# Designing a minibinder against a ProQ/FINO family protein

A methionine sits on a helix of the target, a ProQ/FINO family protein from Cereibacter sphaeroides, with arginines about a turn away. That helix and a helical stretch near the C terminus form the site, which a 68-residue minibinder meets with its helices 1 and 3. All structures and changes in binding here come from computation, not experiment.

Target sequence: MPPGAGVPANRKKQQETGRENGLQHKGNLRVRGARHGPPDRRRSMNDRLYYRLRPRFEAAAPALFTERGKLPVAARHGINRDILDLMAGEISASQVRDFIWRWFARPEYLAVIARGGERFDLAGRACGVITAEERARARASLIMRLRRDFTAGATARVHAMLDRIDADDALRDAVLHPEAEIRKALAA

Starting binder: DEEIVRDIVNAEDFMLSVVDKNGGKLTDDVIDEIKSKFQEVADKHKKLPGNIQSKIYSILDSWLKALM

Structure prediction before any mutation:
Amino acid sequence: MPPGAGVPANRKKQQETGRENGLQHKGNLRVRGARHGPPDRRRSMNDRLYYRLRPRFEAAAPALFTERGKLPVAARHGINRDILDLMAGEISASQVRDFIWRWFARPEYLAVIARGGERFDLAGRACGVITAEERARARASLIMRLRRDFTAGATARVHAMLDRIDADDALRDAVLHPEAEIRKALAA
Amino acid sequence: DEEIVRDIVNAEDFMLSVVDKNGGKLTDDVIDEIKSKFQEVADKHKKLPGNIQSKIYSILDSWLKALM
């Protein structure tokens, strides 16, 4: 599953995607875990290949694929086809899809979606807006990914990411101190 | 009150532990195991007023959905 960070997630979401069998189950629709349909998610591209390919994406579409050290840009819905077309003949469709999945799964990208604003095409032109629902979903996904890393003991990495995305106090609290968020939800 | 918060935190830790043991994968079996734990935690508090049972499950389910 792409993260809730926009383009890939949105393209896939609507299907009751247990689609091939996200439909009804015989007699009792909850008997099996068919709620997901296809396999849960693709295996992430390894670091060596990802960082070998990244400069080629940066060169081909610099308005979208920003250089290291800069936050990414929110992509228009439908951007995946644009990217596949752009890289056709240079990088296999399979590798393009795997790269895109990893690029849009990054906490940096989720943070950009969570802040809201406009989406952009490959040329850097404004092309849509981030909806309130997309912002909320991206924020939730970002929080859970950072909590997972924090629980797994990667505390320095989590703090570095919070700094890199310029997280506000509310986001930092949600990642580092879930008890306060729980108390608020119970009281609501 | 504090018991409910602790139970929810422990349920989150359970979820994250199960996901890690399965290589970060949210297969149907992993999701079913997590949802069963979430229901157990919510049911522990089913007699409390104020929709507490449903609030507990809703919090936990929203976290699971955010991992998916």
């Amino acid at each position: 599953m792409p993260p809730g960070a926009g383009v890939p997630a949105n393209r896939k979401k609507q299907q009751e995607t247990g689609r091939e069998n996200g439909l009804q189950h015989k007699g009792n629709l909850r008997v099996r875990g068919a709620r997901h349909g296809p396999p849960d998610r693709r295996r992430s591209m390894n670091d060596r290949l990802y960082y070998r390919l990244r400069p080629r994406f940066e060169a081909a579409a610099p308005a979208l694929f920003t250089e290291r050290g800069k936050l990414p840009v929110a992509a228009r819905h439908g951007i995946n086809r644009d990217i596949l077309d752009l890289m056709a003949g240079e990088i296999s469709a399979s590798q393009v899809r795997d790269f895109i999945w990893r690029w849009f799964a990054r906490p940096e990208y989720l943070a950009v979606i969570a802040r809201g604003g406009e989406r952009f095409d490959l040329a850097g032109r404004a092309c849509g807006v981030i909806t309130a629902e997309e912002r909320a979903r991206a924020r939730a996904s970002l929080i859970m990914r950072l909590r997972r890393d924090f629980t797994a003991g990667a505390t320095a990495r989590v703090h570095a990411m919070l700094d890199r995305i310029d997280a506000d106090d509310a986001l930092r609290d949600a990642v580092l101190h879930p008890e306060a968020e729980i108390r608020k939800a119970l009281a609501a | 009150d504090e018991e409910i918060v602790r139970d929810i935190v422990n349920a989150e830790d359970f979820m994250l532990s199960v996901v890690d043991k399965n290589g970060g994968k949210l297969t149907d079996d992993v999701i079913d195991e997590i949802k069963s734990k979430f229901q157990e935690v919510a049911d522990k508090h089913k007699k409390l007023p104020g929709n507490i049972q449903s609030k507990i499950y809703s919090i936990l389910d929203s976290w699971l959905k955010a991992l998916m």

Each trial makes one replacement in the running best, which is initially the starting binder.

## The rim of the site and helix 3

What happens when D20N removes a negative charge from helix 1? The binder's Asp20 only grazes the target's Arg148 and Ala152. The variant is expected to be a stronger binder and becomes the running best. Asn20 hydrogen-bonds to Arg148, and the binder's Leu16 gains contact with the target's Arg147. Aspartate might seem the natural partner for arginine, but it forms no steady salt bridge here, and the neutral amide apparently fits better.

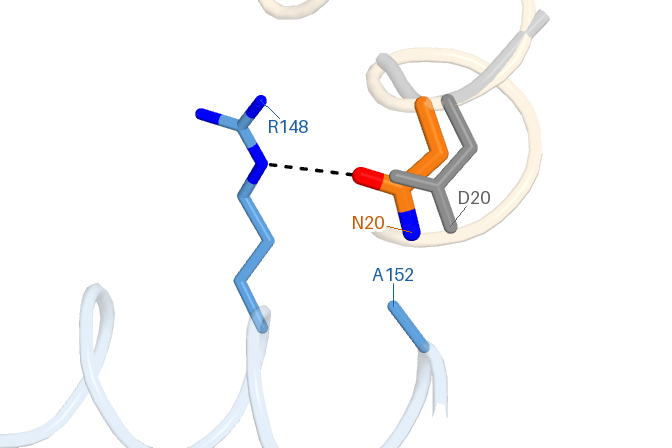
D20N beside the target's Arg148 and Ala152, with the old side chain gray, the new one orange and target residues blue. Each close-up shows one of several predicted models, with close polar atoms joined by dashes; the text counts only contacts that most of the models share.

Does side-chain branching matter in helix 3, where I56L swaps isomers? The binder's Ile56 brushes the target's Leu186. Predicted binding is about the same, so isoleucine stays. Leu56 also just brushes Leu186. The pose shifts: the binder's Ile4, Val5 and Glu12 lose packing on the target's Leu186, Ile182 and Met144 respectively, while its Met15 reaches Met144, which may partly compensate.

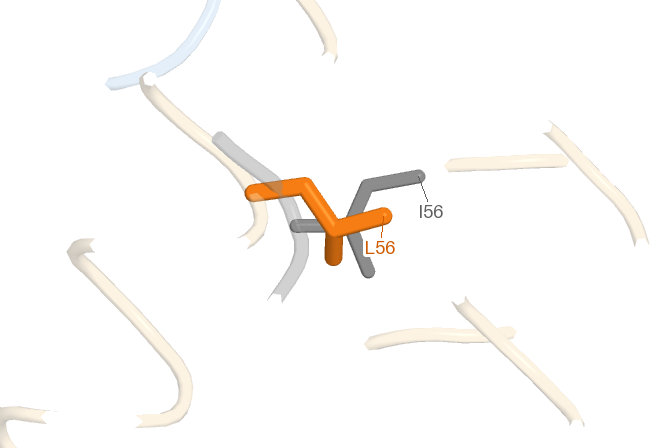
I56L, with the old binder laid onto the new pose and no target residue close enough to draw.

## The binder's loop and helix 2

What does reversing a loop charge with K25E do? The binder's Lys25 makes only glancing contact with the target's Asp40. The complex is predicted to be about as stable as before, and lysine is retained. Glu25 has no steady target contact, so the lysine's brush with an opposite charge probably contributes little.

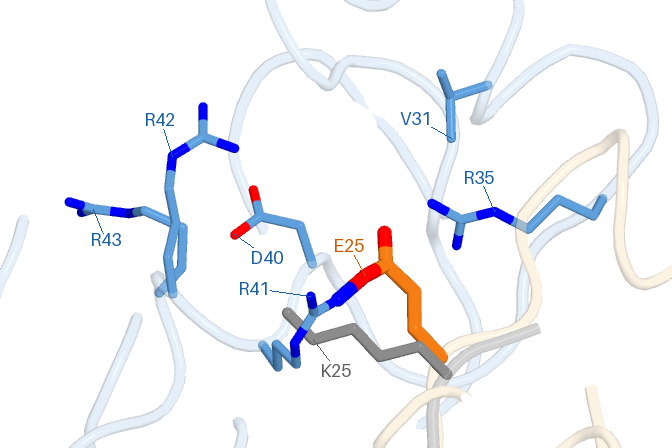
K25E with the target's Val31, Arg35, Asp40, Arg41, Arg42 and Arg43.

How does the aspartate-to-asparagine replacement play out in helix 2, as D28N? The binder's Asp28 has no lasting contact with the target. No real change in binding is expected, and the running best stands. Asn28 makes no steady contact either, although the pose shifts and the binder's Leu16 leaves the target's Arg147. Removing a negative charge does not appear to help in itself.

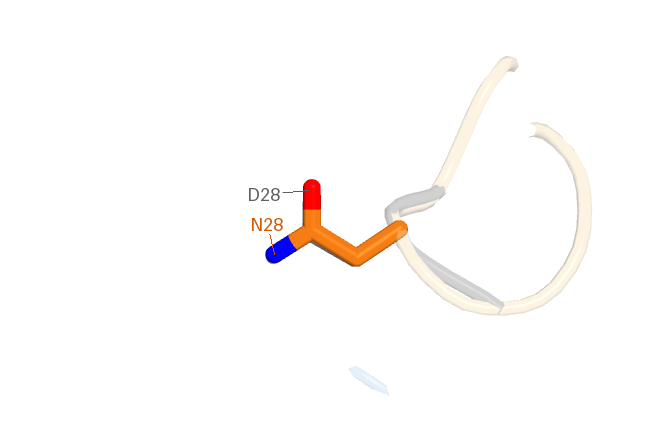
D28N, with the old binder laid onto the new pose and no target residue near enough to show.

## Along the binder's helix 1

What follows when L16Y introduces a ring bearing a hydroxyl? The binder's Leu16 lies against the target's Arg147, Arg148 and Thr151. The replacement is predicted to destabilize the complex greatly and is dropped. Tyr16 packs against Met144 and Arg148 and hydrogen-bonds to the Met144 backbone, but gives up Arg147 and Thr151. The pose shifts, and the binder's Ala66 loses Met144. Satisfying the hydroxyl may pull the side chain out of place, at a cost the new bond does not repay.

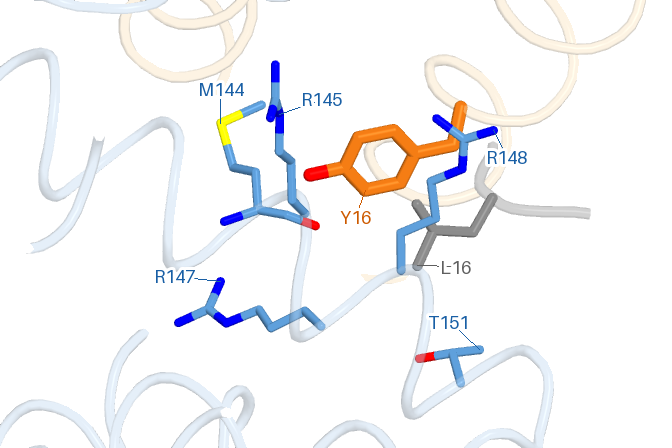
L16Y among the target's Met144, Arg145, Arg147, Arg148 and Thr151.

How does a bulkier side chain fare two turns earlier, with I8Y? The binder's Ile8 rests on the target's Ile182 and Leu186. This variant is expected to be a much weaker binder, so Ile8 remains. Tyr8 keeps only Ile182. In the shifted pose, the binder's Val5, Glu12 and Ile59 lose packing on the target's Ile182, Met144 and Leu186 respectively, though its Leu16 gains Met144. The ring is probably too large for this closely fitted hydrophobic patch.

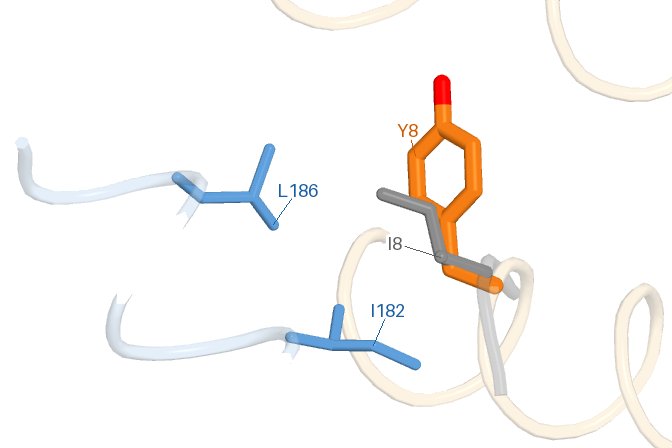
I8Y against the target's Ile182 and Leu186.

Does the charge just ahead of helix 1 count, when D1N neutralizes it? The binder's Asp1 has no steady partner on the target. Predicted stability is essentially unchanged, and the replacement is not kept. Asn1 finds no partner either, as is plausible for a loose chain end.

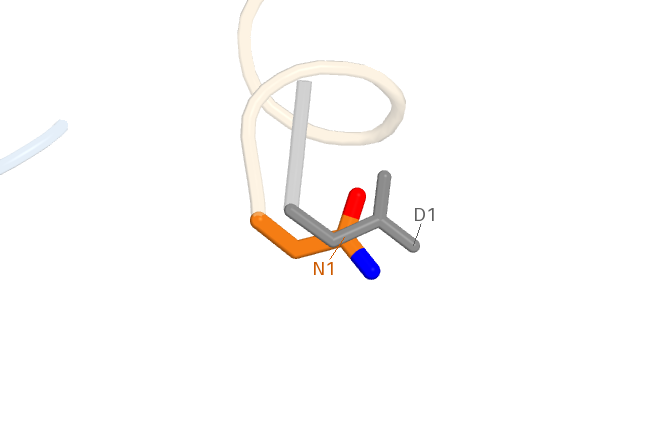
D1N, with no target residue within drawing distance.

What is the effect of a longer, polar side chain, introduced by V5Q? The binder's Val5 nestles among the target's Glu179, Ile182 and Arg183. A large destabilization of the complex is predicted, and valine stays. The variant cannot be placed on the target with confidence, so its contacts are unknown. Valine probably covers Ile182 and the carbon stems of the charged residues, a poor setting for a polar amide.

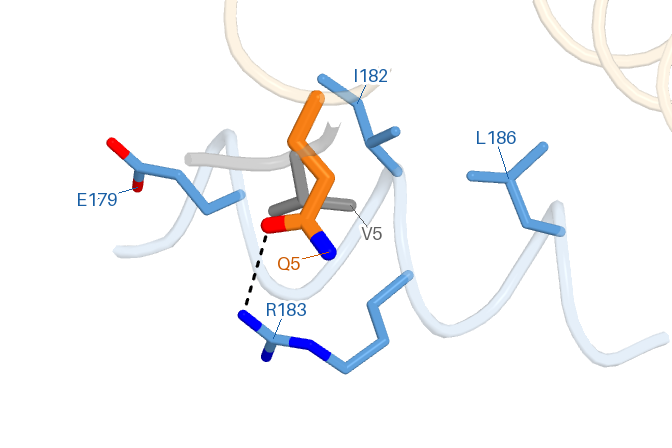
V5Q with the target's Glu179, Ile182, Arg183 and Leu186.

And what of a ring without a hydroxyl at position 16, through L16F? The binder's Leu16 still contacts the target's Arg147, Arg148 and Thr151. The replacement is predicted to stabilize the complex and joins Asn20 in the running best. Phe16 keeps all of leucine's partners and adds Met144. A flat, nonpolar ring suits methionine and arginine side chains, and unlike tyrosine it has no hydroxyl to satisfy, which likely explains the difference.

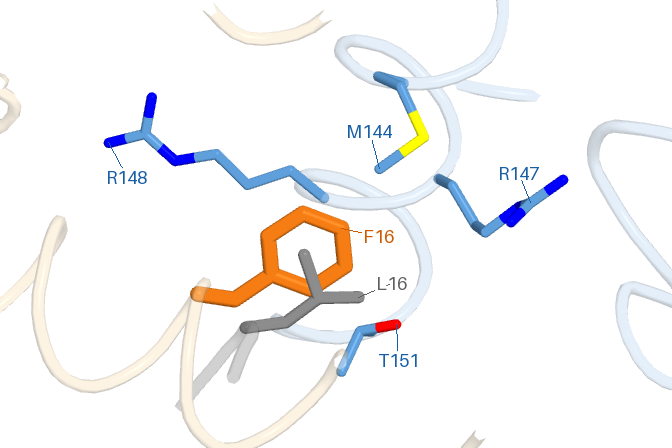
L16F among the target's Met144, Arg147, Arg148 and Thr151.

## The binder's tail, position 16 and the loop

What does M68Q do by making the binder's C-terminal residue polar? Its Met68 lightly touches the target's Met1. The variant is expected to be neither a stronger nor a weaker binder, and methionine is kept. The pose shifts, and the backbone of Gln68 hydrogen-bonds to the target's Lys13. A bond between a chain end and a probably mobile part of the target may be worth little.

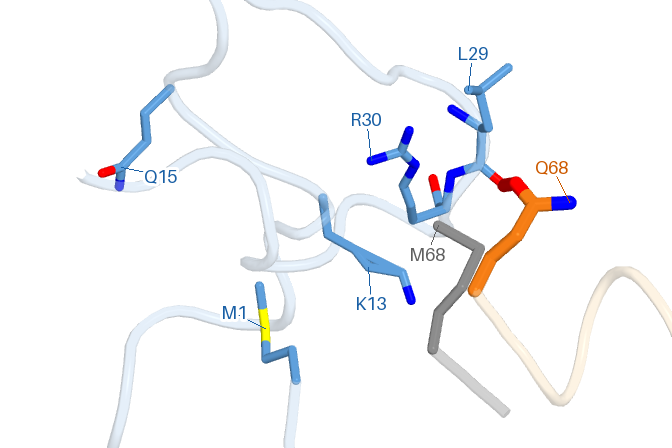
M68Q near the target's Met1, Lys13, Gln15, Leu29 and Arg30.

How does a compact, branched side chain compare with the ring, in F16I? The binder's Phe16 spans the target's Met144, Arg147, Arg148 and Thr151. A much weaker binder is expected, so Phe16 stays. Ile16 holds the arginines but misses Met144 and Thr151, and the pose shifts. Hydrophobicity alone seems insufficient: isoleucine, branched close to the backbone, probably lacks the reach. Both isoleucine and tyrosine lose Thr151, which leucine and phenylalanine touch.

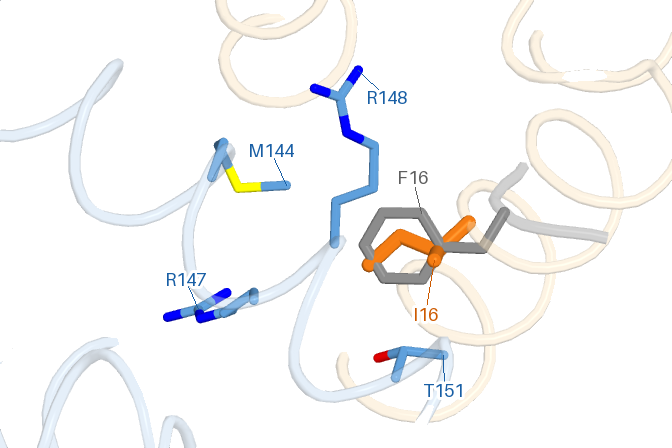
F16I with the target's Met144, Arg147, Arg148 and Thr151.

What happens when L26I moves a methyl branch in the loop? The binder's Leu26 has no persistent contact with the target. The replacement is predicted to destabilize the complex severely and is discarded. Ile26 has no such contact either, yet the pose shifts. The binder's Glu12 loses the target's Met144 and its Ala66 loses a backbone hydrogen bond to the target's Ser141, while its Met15 and Gln39 gain the target's Met144 and Leu23 respectively. Direct contacts do not explain the result; leucine may help hold the binder's helices in position.

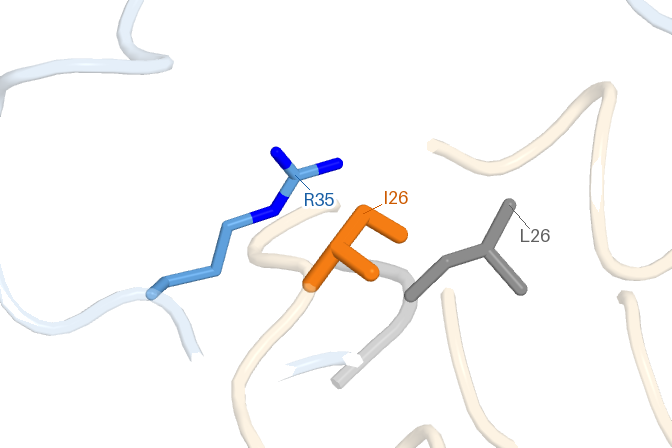
L26I with the target's Arg35.

How does the neighboring loop position respond to a negative charge, with T27D? The binder's Thr27 makes no steady target contact. Predicted binding hardly moves, and the running best is unchanged. Asp27 also stays clear of the target, and probably faces solvent, where either polar side chain is comfortable.

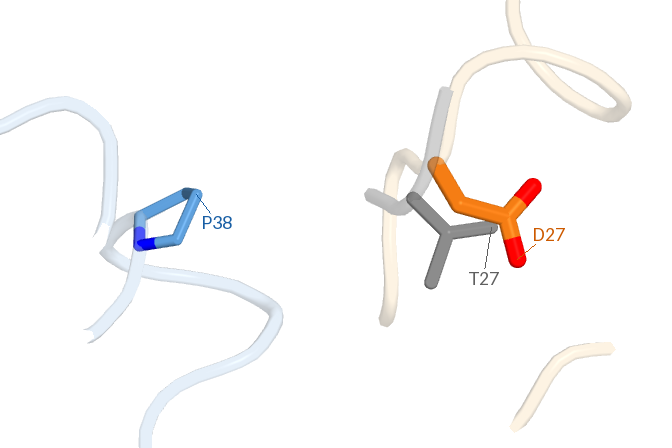
T27D with the target's Pro38.

What if M68V shortens the C-terminal side chain? The binder's Met68 only skims the target's Met1. The variant is expected to be a weaker binder and is set aside. Valine skims the target's Met1, Val31 and Arg32. As the pose shifts, the binder's Leu64 gains the target's Leu23 and its Glu12 loses Met144. Since glutamine is tolerated here, a long, unbranched stem may matter more than hydrophobicity, though these light contacts do not settle the cause.

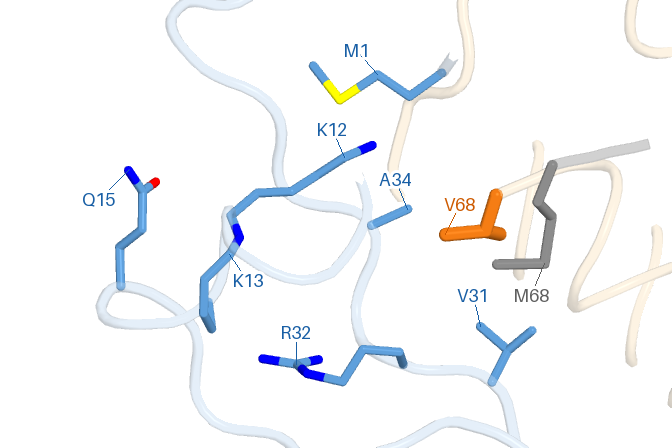
M68V near the target's Met1, Lys12, Lys13, Gln15, Val31, Arg32 and Ala34.

What does K25E do now that the binder carries Phe16? In this running best, its Lys25 grazes the target's Arg42 and Arg43. The predicted stability of the complex is again little changed, so lysine stays. The pose shifts, and Glu25 forms no steady contact. Nearby arginines apparently offer no benefit to a glutamate that does not pair with them.

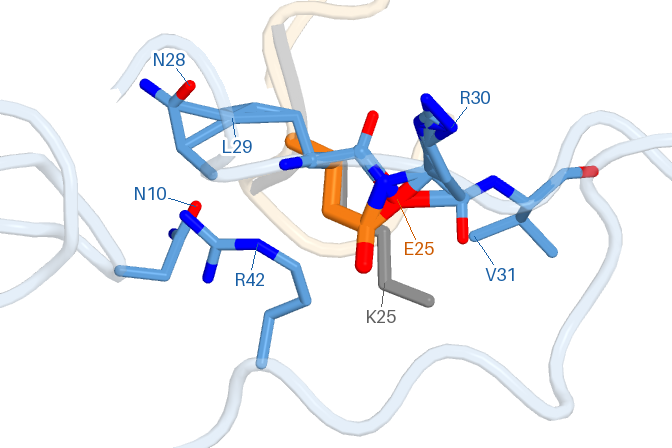
K25E, with the old binder laid onto the new pose, alongside the target's Asn10, Asn28, Leu29, Arg30, Val31 and Arg42.

## The start of the binder's helix 1

How does a short acidic side chain fare at position 5, with V5D? The binder's Val5 packs against the target's Glu179, Ile182 and Arg183. The replacement is predicted to destabilize the complex sharply and is not adopted. No reliable pose emerges. Aspartate might be repelled by Glu179, but neutral glutamine also fares badly, so the loss of a nonpolar side chain is the likelier shared cause.

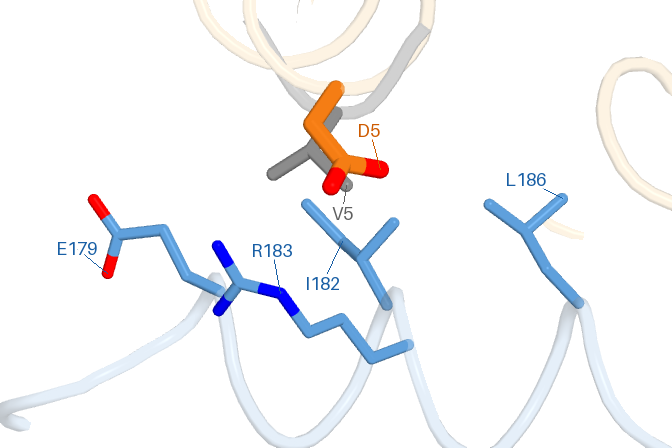
V5D, with the variant laid onto the earlier design's pose, beside the target's Glu179, Ile182, Arg183 and Leu186.

What comes of trimming the adjacent side chain with I4A? The binder's Ile4 leans on the target's Leu186. The result is expected to be a weaker binder, and isoleucine is retained. Ala4 scarcely reaches Leu186. The pose shifts, separating the binder's Val5, Glu12 and Ile59 from the target's Ile182, Met144 and Ala185 respectively, and bringing its Glu2 near the like-charged Glu179. A methyl group is probably too small to cover this edge of the hydrophobic patch.

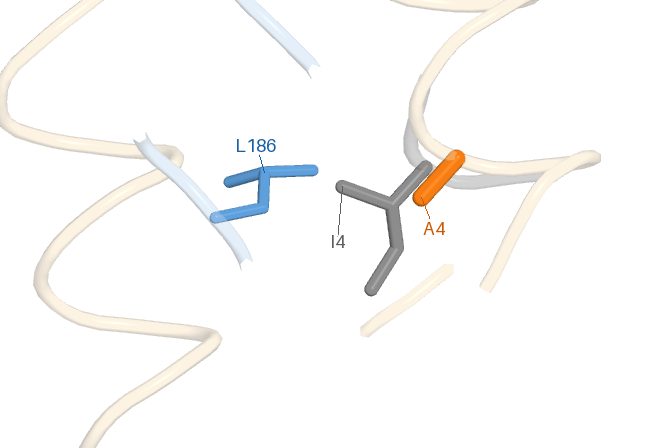
I4A beside the target's Leu186.

## What this target wants

The best design overall carries D20N and L16F. It is expected to be a much stronger binder than the starting design, and its interface is modelled with confidence.

Final binder: DEEIVRDIVNAEDFMFSVVNKNGGKLTDDVIDEIKSKFQEVADKHKKLPGNIQSKIYSILDSWLKALM

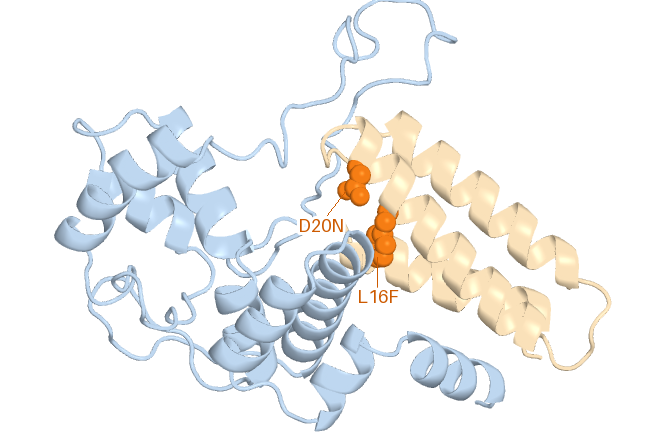
The whole final complex, with the target pale blue, the binder pale orange and side chains that differ from the start as orange spheres.

The predictions favor aliphatic side chains over the target's Ile182 and Leu186, supplied by the binder's Ile4, Val5 and Ile8. On the other target helix, they favor phenylalanine at binder position 16, lying across Met144, Arg147, Arg148 and Thr151, and asparagine at position 20, hydrogen-bonding to Arg148.

Other modelled contacts are not tested by replacement. The binder's Glu2 and Glu12 form salt bridges with the target's Arg183 and Arg147, and its Val9 packs against Glu179. From the binder's helix 3, Lys55 hydrogen-bonds to the target backbone at Leu186 and Ala188, and Ile59 covers Ala185 and Leu186. Its Trp63 bridges the target's Met144, Arg147 and Ile182 and hydrogen-bonds to Glu181, while its Ala66 sits against the target's Ala140, Ser141 and Met144.

In the binder, the predictions argue against alanine at position 4, polar or charged residues at 5, tyrosine at 8, tyrosine or isoleucine at 16, and valine at 68. They also favor keeping Leu26, although it makes no steady target contact. The charge changes tried at positions 1, 25, 27 and 28 make little predicted difference.